Q: A glutamine sits on a loop of the bacterial glutaredoxin-like protein NrdH, near a helix bearing two adjacent phenylalanines. What makes a nanobody suit this surface?

The NrdH target: MTAINIKSARVVIYTTLRCPHCQHLKRWLKRNKVPFLDFNVGKPGKMQKQFFEIGGQTVPLIVIGSNKFVGFNPNQLKKVLQREGLL

The starting nanobody: QVQLVESGGGSVQAGGSLRLSCVASGDISSNYRVGWFRQAPGKEREGVAALYTRDGRTYYADSVKGRFTVSLDNAKNTVYLQMNSLKPEDTALYYCAATRLGGYYPGGYFVFRYWGQGTQVTVSA

A: All the structures and binding effects here are computed, and none is measured. Numbering runs sequentially along each chain, without an antibody scheme. Each variant is compared with the parent sequence, meaning the best design so far. The starting nanobody has no reliably predicted position on the target.

Q: What does Y109->R, in the nanobody's CDR3 loop, do?

A: It scores below the parent sequence and is dropped. The mutation trades an aromatic ring for a positive charge, but neither design docks convincingly, so contacts cannot explain the difference.

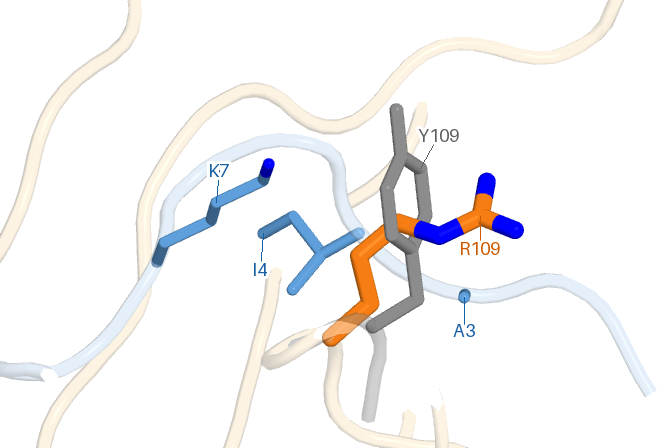
Y109->R near target A3, I4 and K7, with the old binder overlaid on the new pose, the old side chain gray, the new one orange and target residues blue. Only one of the repeated predictions is pictured each time, with dashes for its possible hydrogen bonds; only those that persist from model to model count as bonds in the text.

Q: And T99->S + Y109->F + R113->D, also in CDR3?

A: The calculation disfavors it. It removes a methyl and a hydroxyl and reverses a charge, and the nanobody still finds no dependable pose.

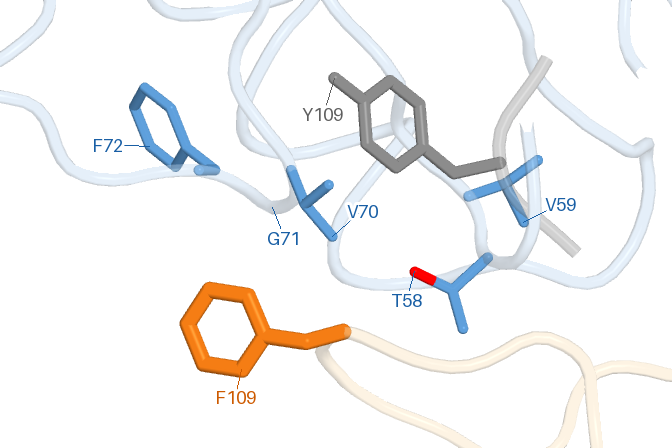
Y109->F near target T58, V59 and F72, with the old binder overlaid on the new pose.

Q: How does G102->T fare?

A: It is predicted to boost binding and is carried forward. A defined pose appears, in which T102 hydrogen-bonds to target Q57 through both backbone and side chain. Threonine supplies a hydroxyl and is less flexible than glycine, and either could help CDR3 settle.

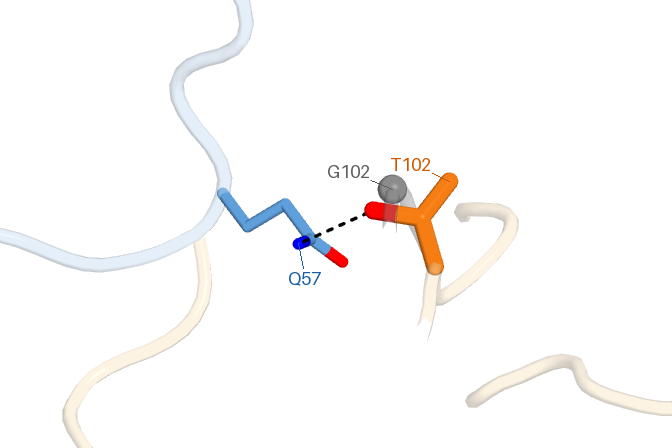
G102->T with target Q57.

Q: What about F110->L + F112->Y + R113->I?

A: It scores far below the parent sequence, and the pose becomes uncertain. In the parent, F110 rests against target T58, the backbone of F112 hydrogen-bonds to target Q48, and R113 lies against target F52. With all three changed together, no single mutation can be blamed.

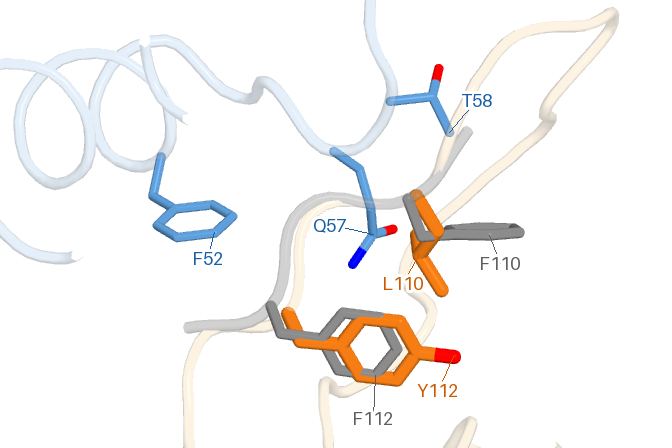
F110->L and F112->Y with target F52, Q57 and T58.

Q: What happens with T99->Q + G107->L + Y109->D?

A: It is inferior by the score and has no clear docking position. T99 and G107 only graze the target in the parent, whereas Y109 covers target R18, C19, P20 and V59 and pairs its backbone with that of V59. A short, charged aspartate may replace that ring poorly, though the other mutations could also contribute.

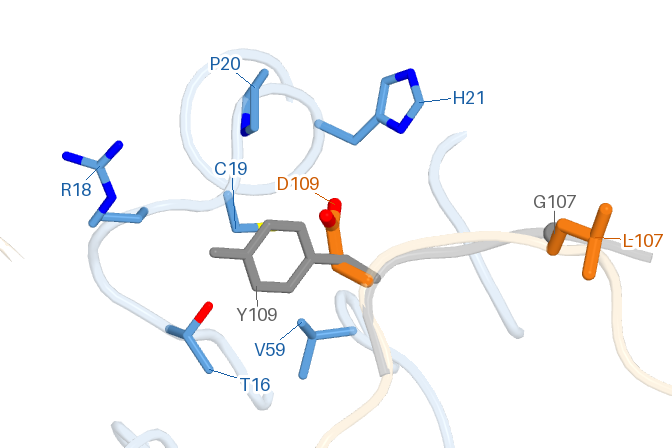
Y109->D and G107->L with target R18, C19, P20 and V59.

Q: How does Y109->E + F110->V + V111->P compare?

A: The calculation strongly disfavors it, and the pose is lost. The parent's V111 nestles among target V41, Q48, F51, F52 and V59 and makes a backbone hydrogen bond with the backbone of target Q57. Proline has no amide hydrogen and could disrupt such pairing, but the contacts of Y109 and F110 are disturbed too.

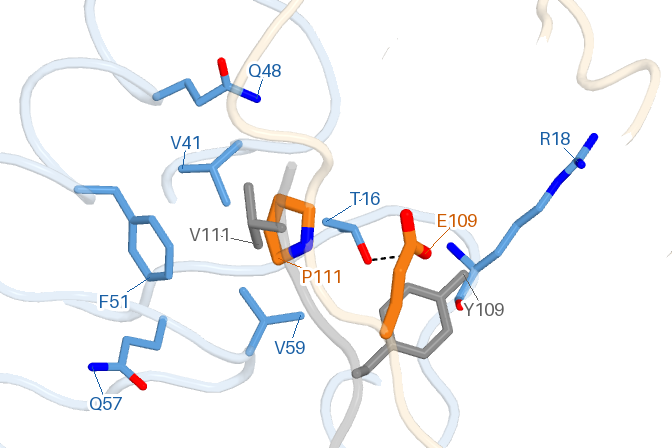
V111->P and Y109->E with target R18, V41, F51, Q57 and V59.

Q: And V111->L by itself?

A: It is predicted to diminish binding sharply, leaving no trustworthy pose. Leucine is also hydrophobic, but it is longer and branches farther from the backbone. The pocket beside target F51 and F52 appears to select for shape as well as greasiness.

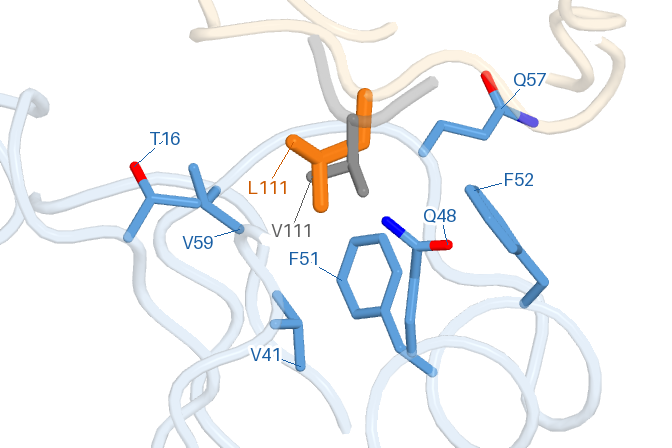
V111->L with target V41, Q48, F51, F52 and V59.

Q: What does F110->Y do?

A: It scores above the parent sequence and is kept. The ring stays against target T58 and now contacts target Q57 too. A hydroxyl plausibly suits these polar neighbors, although no new hydrogen bond is predicted.

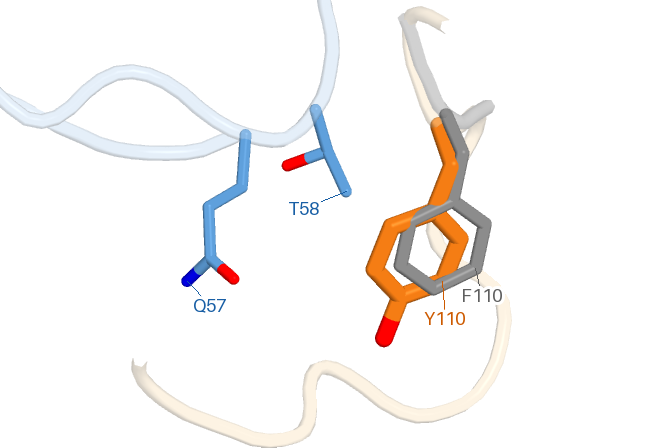
F110->Y with target Q57 and T58.

Q: What comes of G103->Y + Y110->M?

A: It scores about level, so the parent sequence stays. G103 had a backbone hydrogen bond to target Q57; Y103 instead lies against target Q57, T58 and V70 and hydrogen-bonds to T58. The binder's Y105 shifts from target Q57 and T58 toward H21, G71 and F72. Meanwhile M110 only brushes the target and Y109 loses its packing on target V59, so gains and losses may cancel.

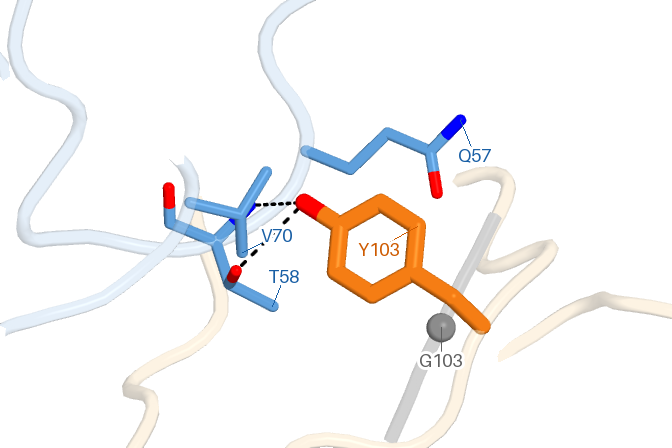
G103->Y with target Q57, T58 and V70, with the old binder overlaid on the new pose.

Q: How about L101->V + Y109->L + F112->Y?

A: The calculation favors it, and all three mutations are carried forward. V101 touches target Q57 less than leucine did. L109 gives up the tyrosine's contacts with target R18 and P20 but keeps C19, V59 and the backbone pairing. Y112 makes a backbone hydrogen bond to target Q48, which F112 only grazed in the parent. The gain cannot be assigned to one mutation, but position 109 evidently needs no ring.

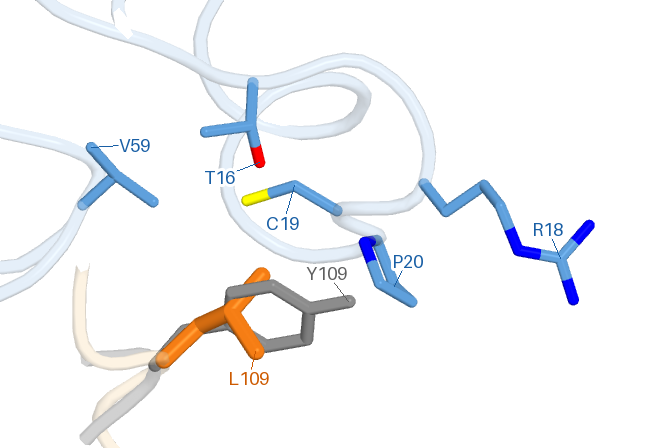
Y109->L with target R18, C19, P20 and V59.

Q: What is the effect of T102->S + R113->K?

A: The score is essentially unchanged, and neither is adopted. Serine retains threonine's hydrogen bonding to target Q57, and lysine lies against target F52 as arginine does. Both preserve the chemistry in use: a hydroxyl, and a long chain beside an aromatic ring.

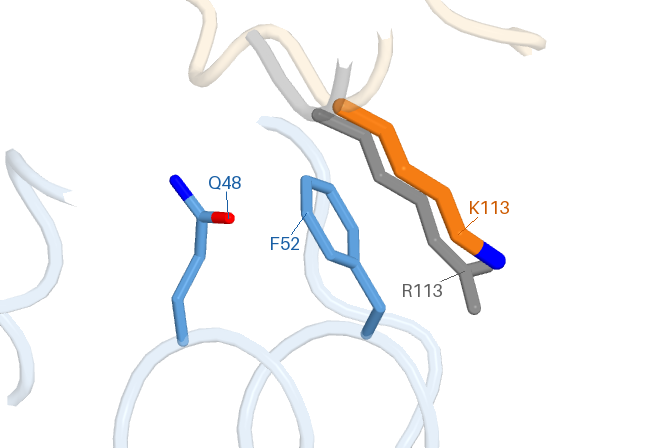
R113->K with target Q48 and F52.

Q: And G107->T + G108->I + L109->H?

A: It is inferior by the score. H109 keeps leucine's contacts and T107 gains one with target T58, but I108 makes no lasting contact and Y112 loses its hydrogen bond to target Q48. Replacing both glycines with beta-branched residues may strain the loop, though that is not tested separately.

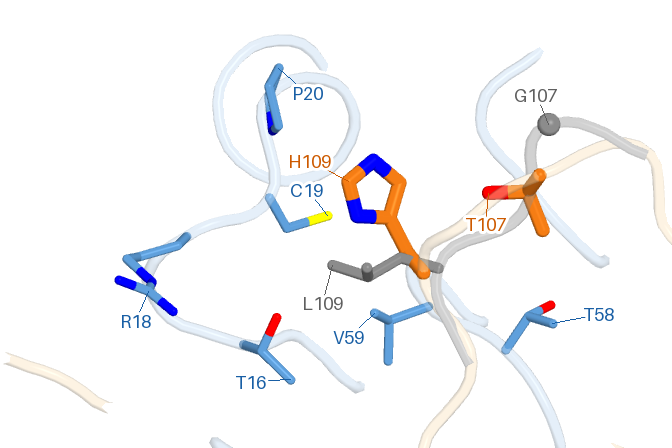
L109->H and G107->T with target C19, T58 and V59.

Q: What does T102->H + L109->I give?

A: The calculation is about indifferent, so the parent sequence remains. H102 replaces the side-chain hydrogen bond to target Q57 with packing, while keeping the backbone bond. I109 reproduces leucine's contacts with target C19 and V59, and Y110 gains contact with target Q57. The hydroxyl at 102 therefore seems dispensable here.

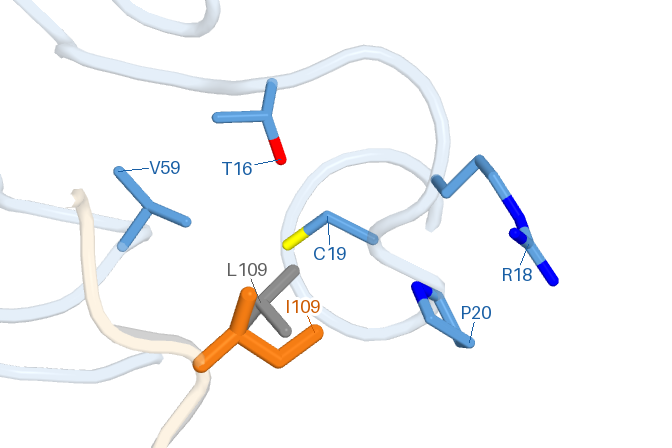
L109->I with target C19, P20 and V59.

Q: How does Y105->F + L109->F + V111->G fare?

A: It scores far below the parent sequence and cannot be placed with confidence. F105 lacks the hydroxyl available for Y105's hydrogen bond to target Q57, F109 adds bulk, and G111 leaves nothing to fill the hydrophobic pocket. Given the sensitivity of position 111, glycine is the likeliest cause, but it is not isolated.

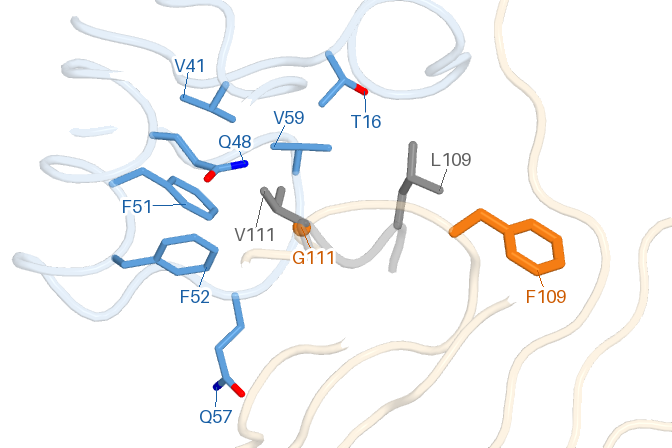
V111->G and L109->F with target V41, F51, F52 and V59, with the variant overlaid on the earlier pose.

Q: What about T99->S alone?

A: It is predicted to diminish binding greatly. Either residue only skims target F52, so the local contacts do not explain this. Elsewhere, framework E44 loses its packing on target R18, and Y112 its hydrogen bond to target Q48. Threonine may support the shape of CDR3 from its base.

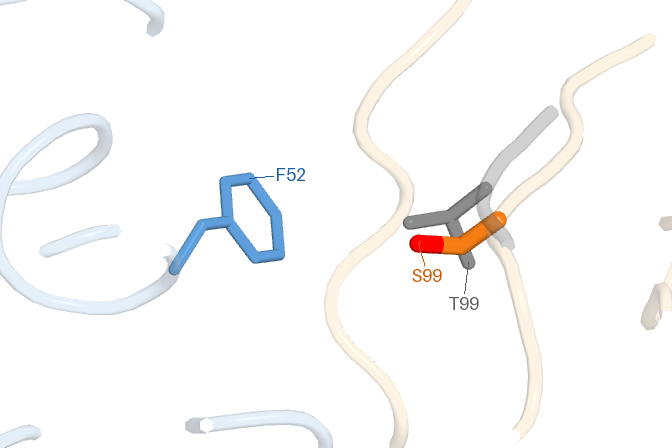
T99->S with target F52.

Q: And P106->N?

A: It roughly ties with the parent sequence and is not kept. Proline has no stable target contact, whereas asparagine hydrogen-bonds to target T58 and touches V70. However, neighboring Y105 loses its hold on target Q57 and T58, so one set of contacts seems to replace another.

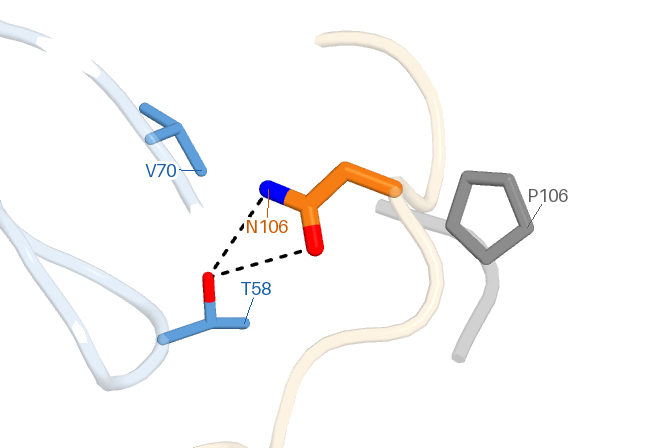
P106->N with target T58 and V70.

Q: What does Y110->V do?

A: It scores about the same, and tyrosine stays. Valine makes only glancing contact with target Q57 and T58, and Y112 loses its hydrogen bond to target Q48. Neither the ring at 110 nor that bond appears essential in this parent.

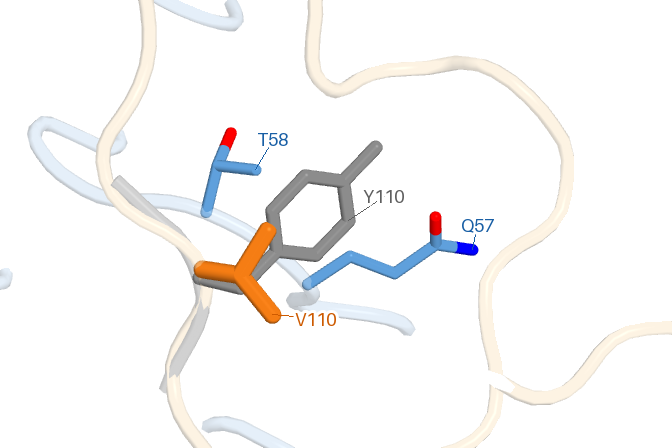
Y110->V with target Q57 and T58.

Q: How does V111->F compare?

A: It is far inferior by the score, with no credible pose. The ring is probably too large for the space valine occupies among target V41, F51 and F52. As with leucine, a bigger hydrophobic side chain does not suit this pocket.

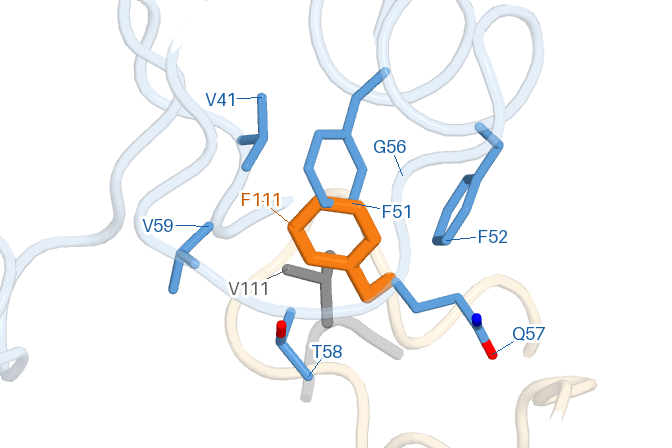
V111->F with target V41, F51, F52 and V59, with the variant overlaid on the earlier pose.

Q: What happens with Y105->I + G108->F?

A: The calculation favors it, and both mutations are kept. I105 retains contact with target T58 but gives up tyrosine's contacts with Q57 and V70, while F108 has no persistent target contact. L109 shifts its packing from target C19 and V59 to T58, and V111 loses contact with V59. Y110 gains target Q57, and framework E44 gains target L17. These exchanges do not clearly explain the gain, which may reflect a change in loop shape.

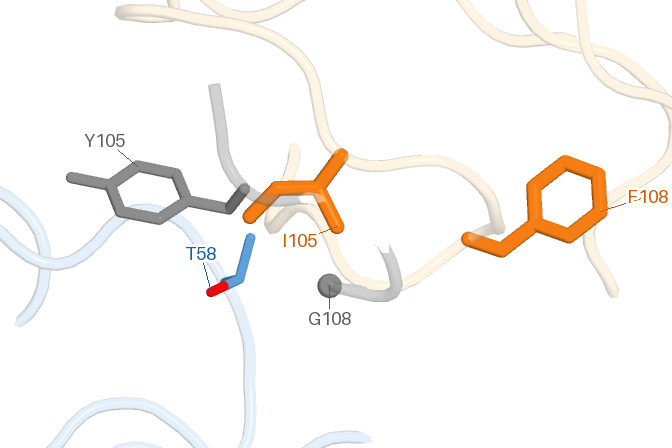
Y105->I and G108->F with target T58, with the old binder overlaid on the new pose.

Q: Which design is best overall?

A: That last variant, which scores far above the start and has a confidently predicted interface. It carries L101->V + G102->T + Y105->I + G108->F + Y109->L + F110->Y + F112->Y.

Its sequence: QVQLVESGGGSVQAGGSLRLSCVASGDISSNYRVGWFRQAPGKEREGVAALYTRDGRTYYADSVKGRFTVSLDNAKNTVYLQMNSLKPEDTALYYCAATRVTGYIPGFLYVYRYWGQGTQVTVSA

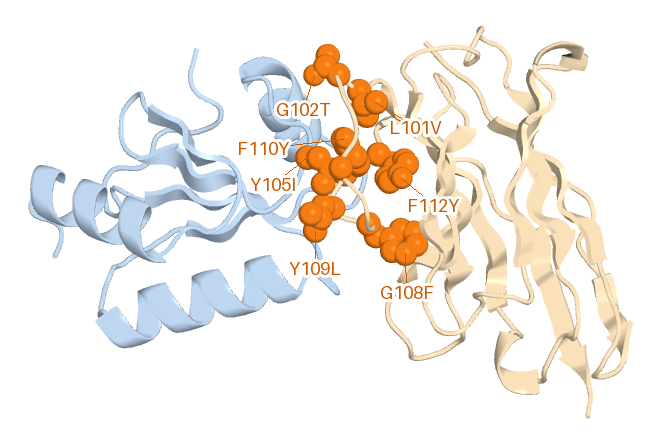
The whole final complex, with the target pale blue, the binder pale orange and side chains that differ from the start as orange spheres.

Q: What does this target want from a binder?

A: The predictions favor a CDR3 that pairs with the backbone of the target's Q57 to V59 loop through binder positions 109 and 111. Position 111 calls for a compact valine among target V41, Q48, F51 and F52. Position 109 accepts leucine or isoleucine. At 102, threonine is favored over glycine, and serine or histidine appears to serve too, each keeping a backbone hydrogen bond to target Q57.

Around this core, I105 and Y110 lie against target T58, with 110 fairly tolerant of change. The backbone of Y112 bonds to target Q48, and arginine or lysine at 113 covers target F52. The framework adds E44 against target L17 and R18, an E46 salt bridge to R18, an R45 hydrogen bond to the backbone of target G42, and W115 against target P44, though none of these framework positions is varied.

The predictions argue against enlarging V111 or trimming T99 to serine. Proline or glycine at 111 and charged residues at 109 also appear only in disfavored variants, mostly alongside other mutations. Extra contacts near target T58 do not by themselves raise the score, so the safer course is to preserve the pocket fit, the backbone pairing and the base of the loop.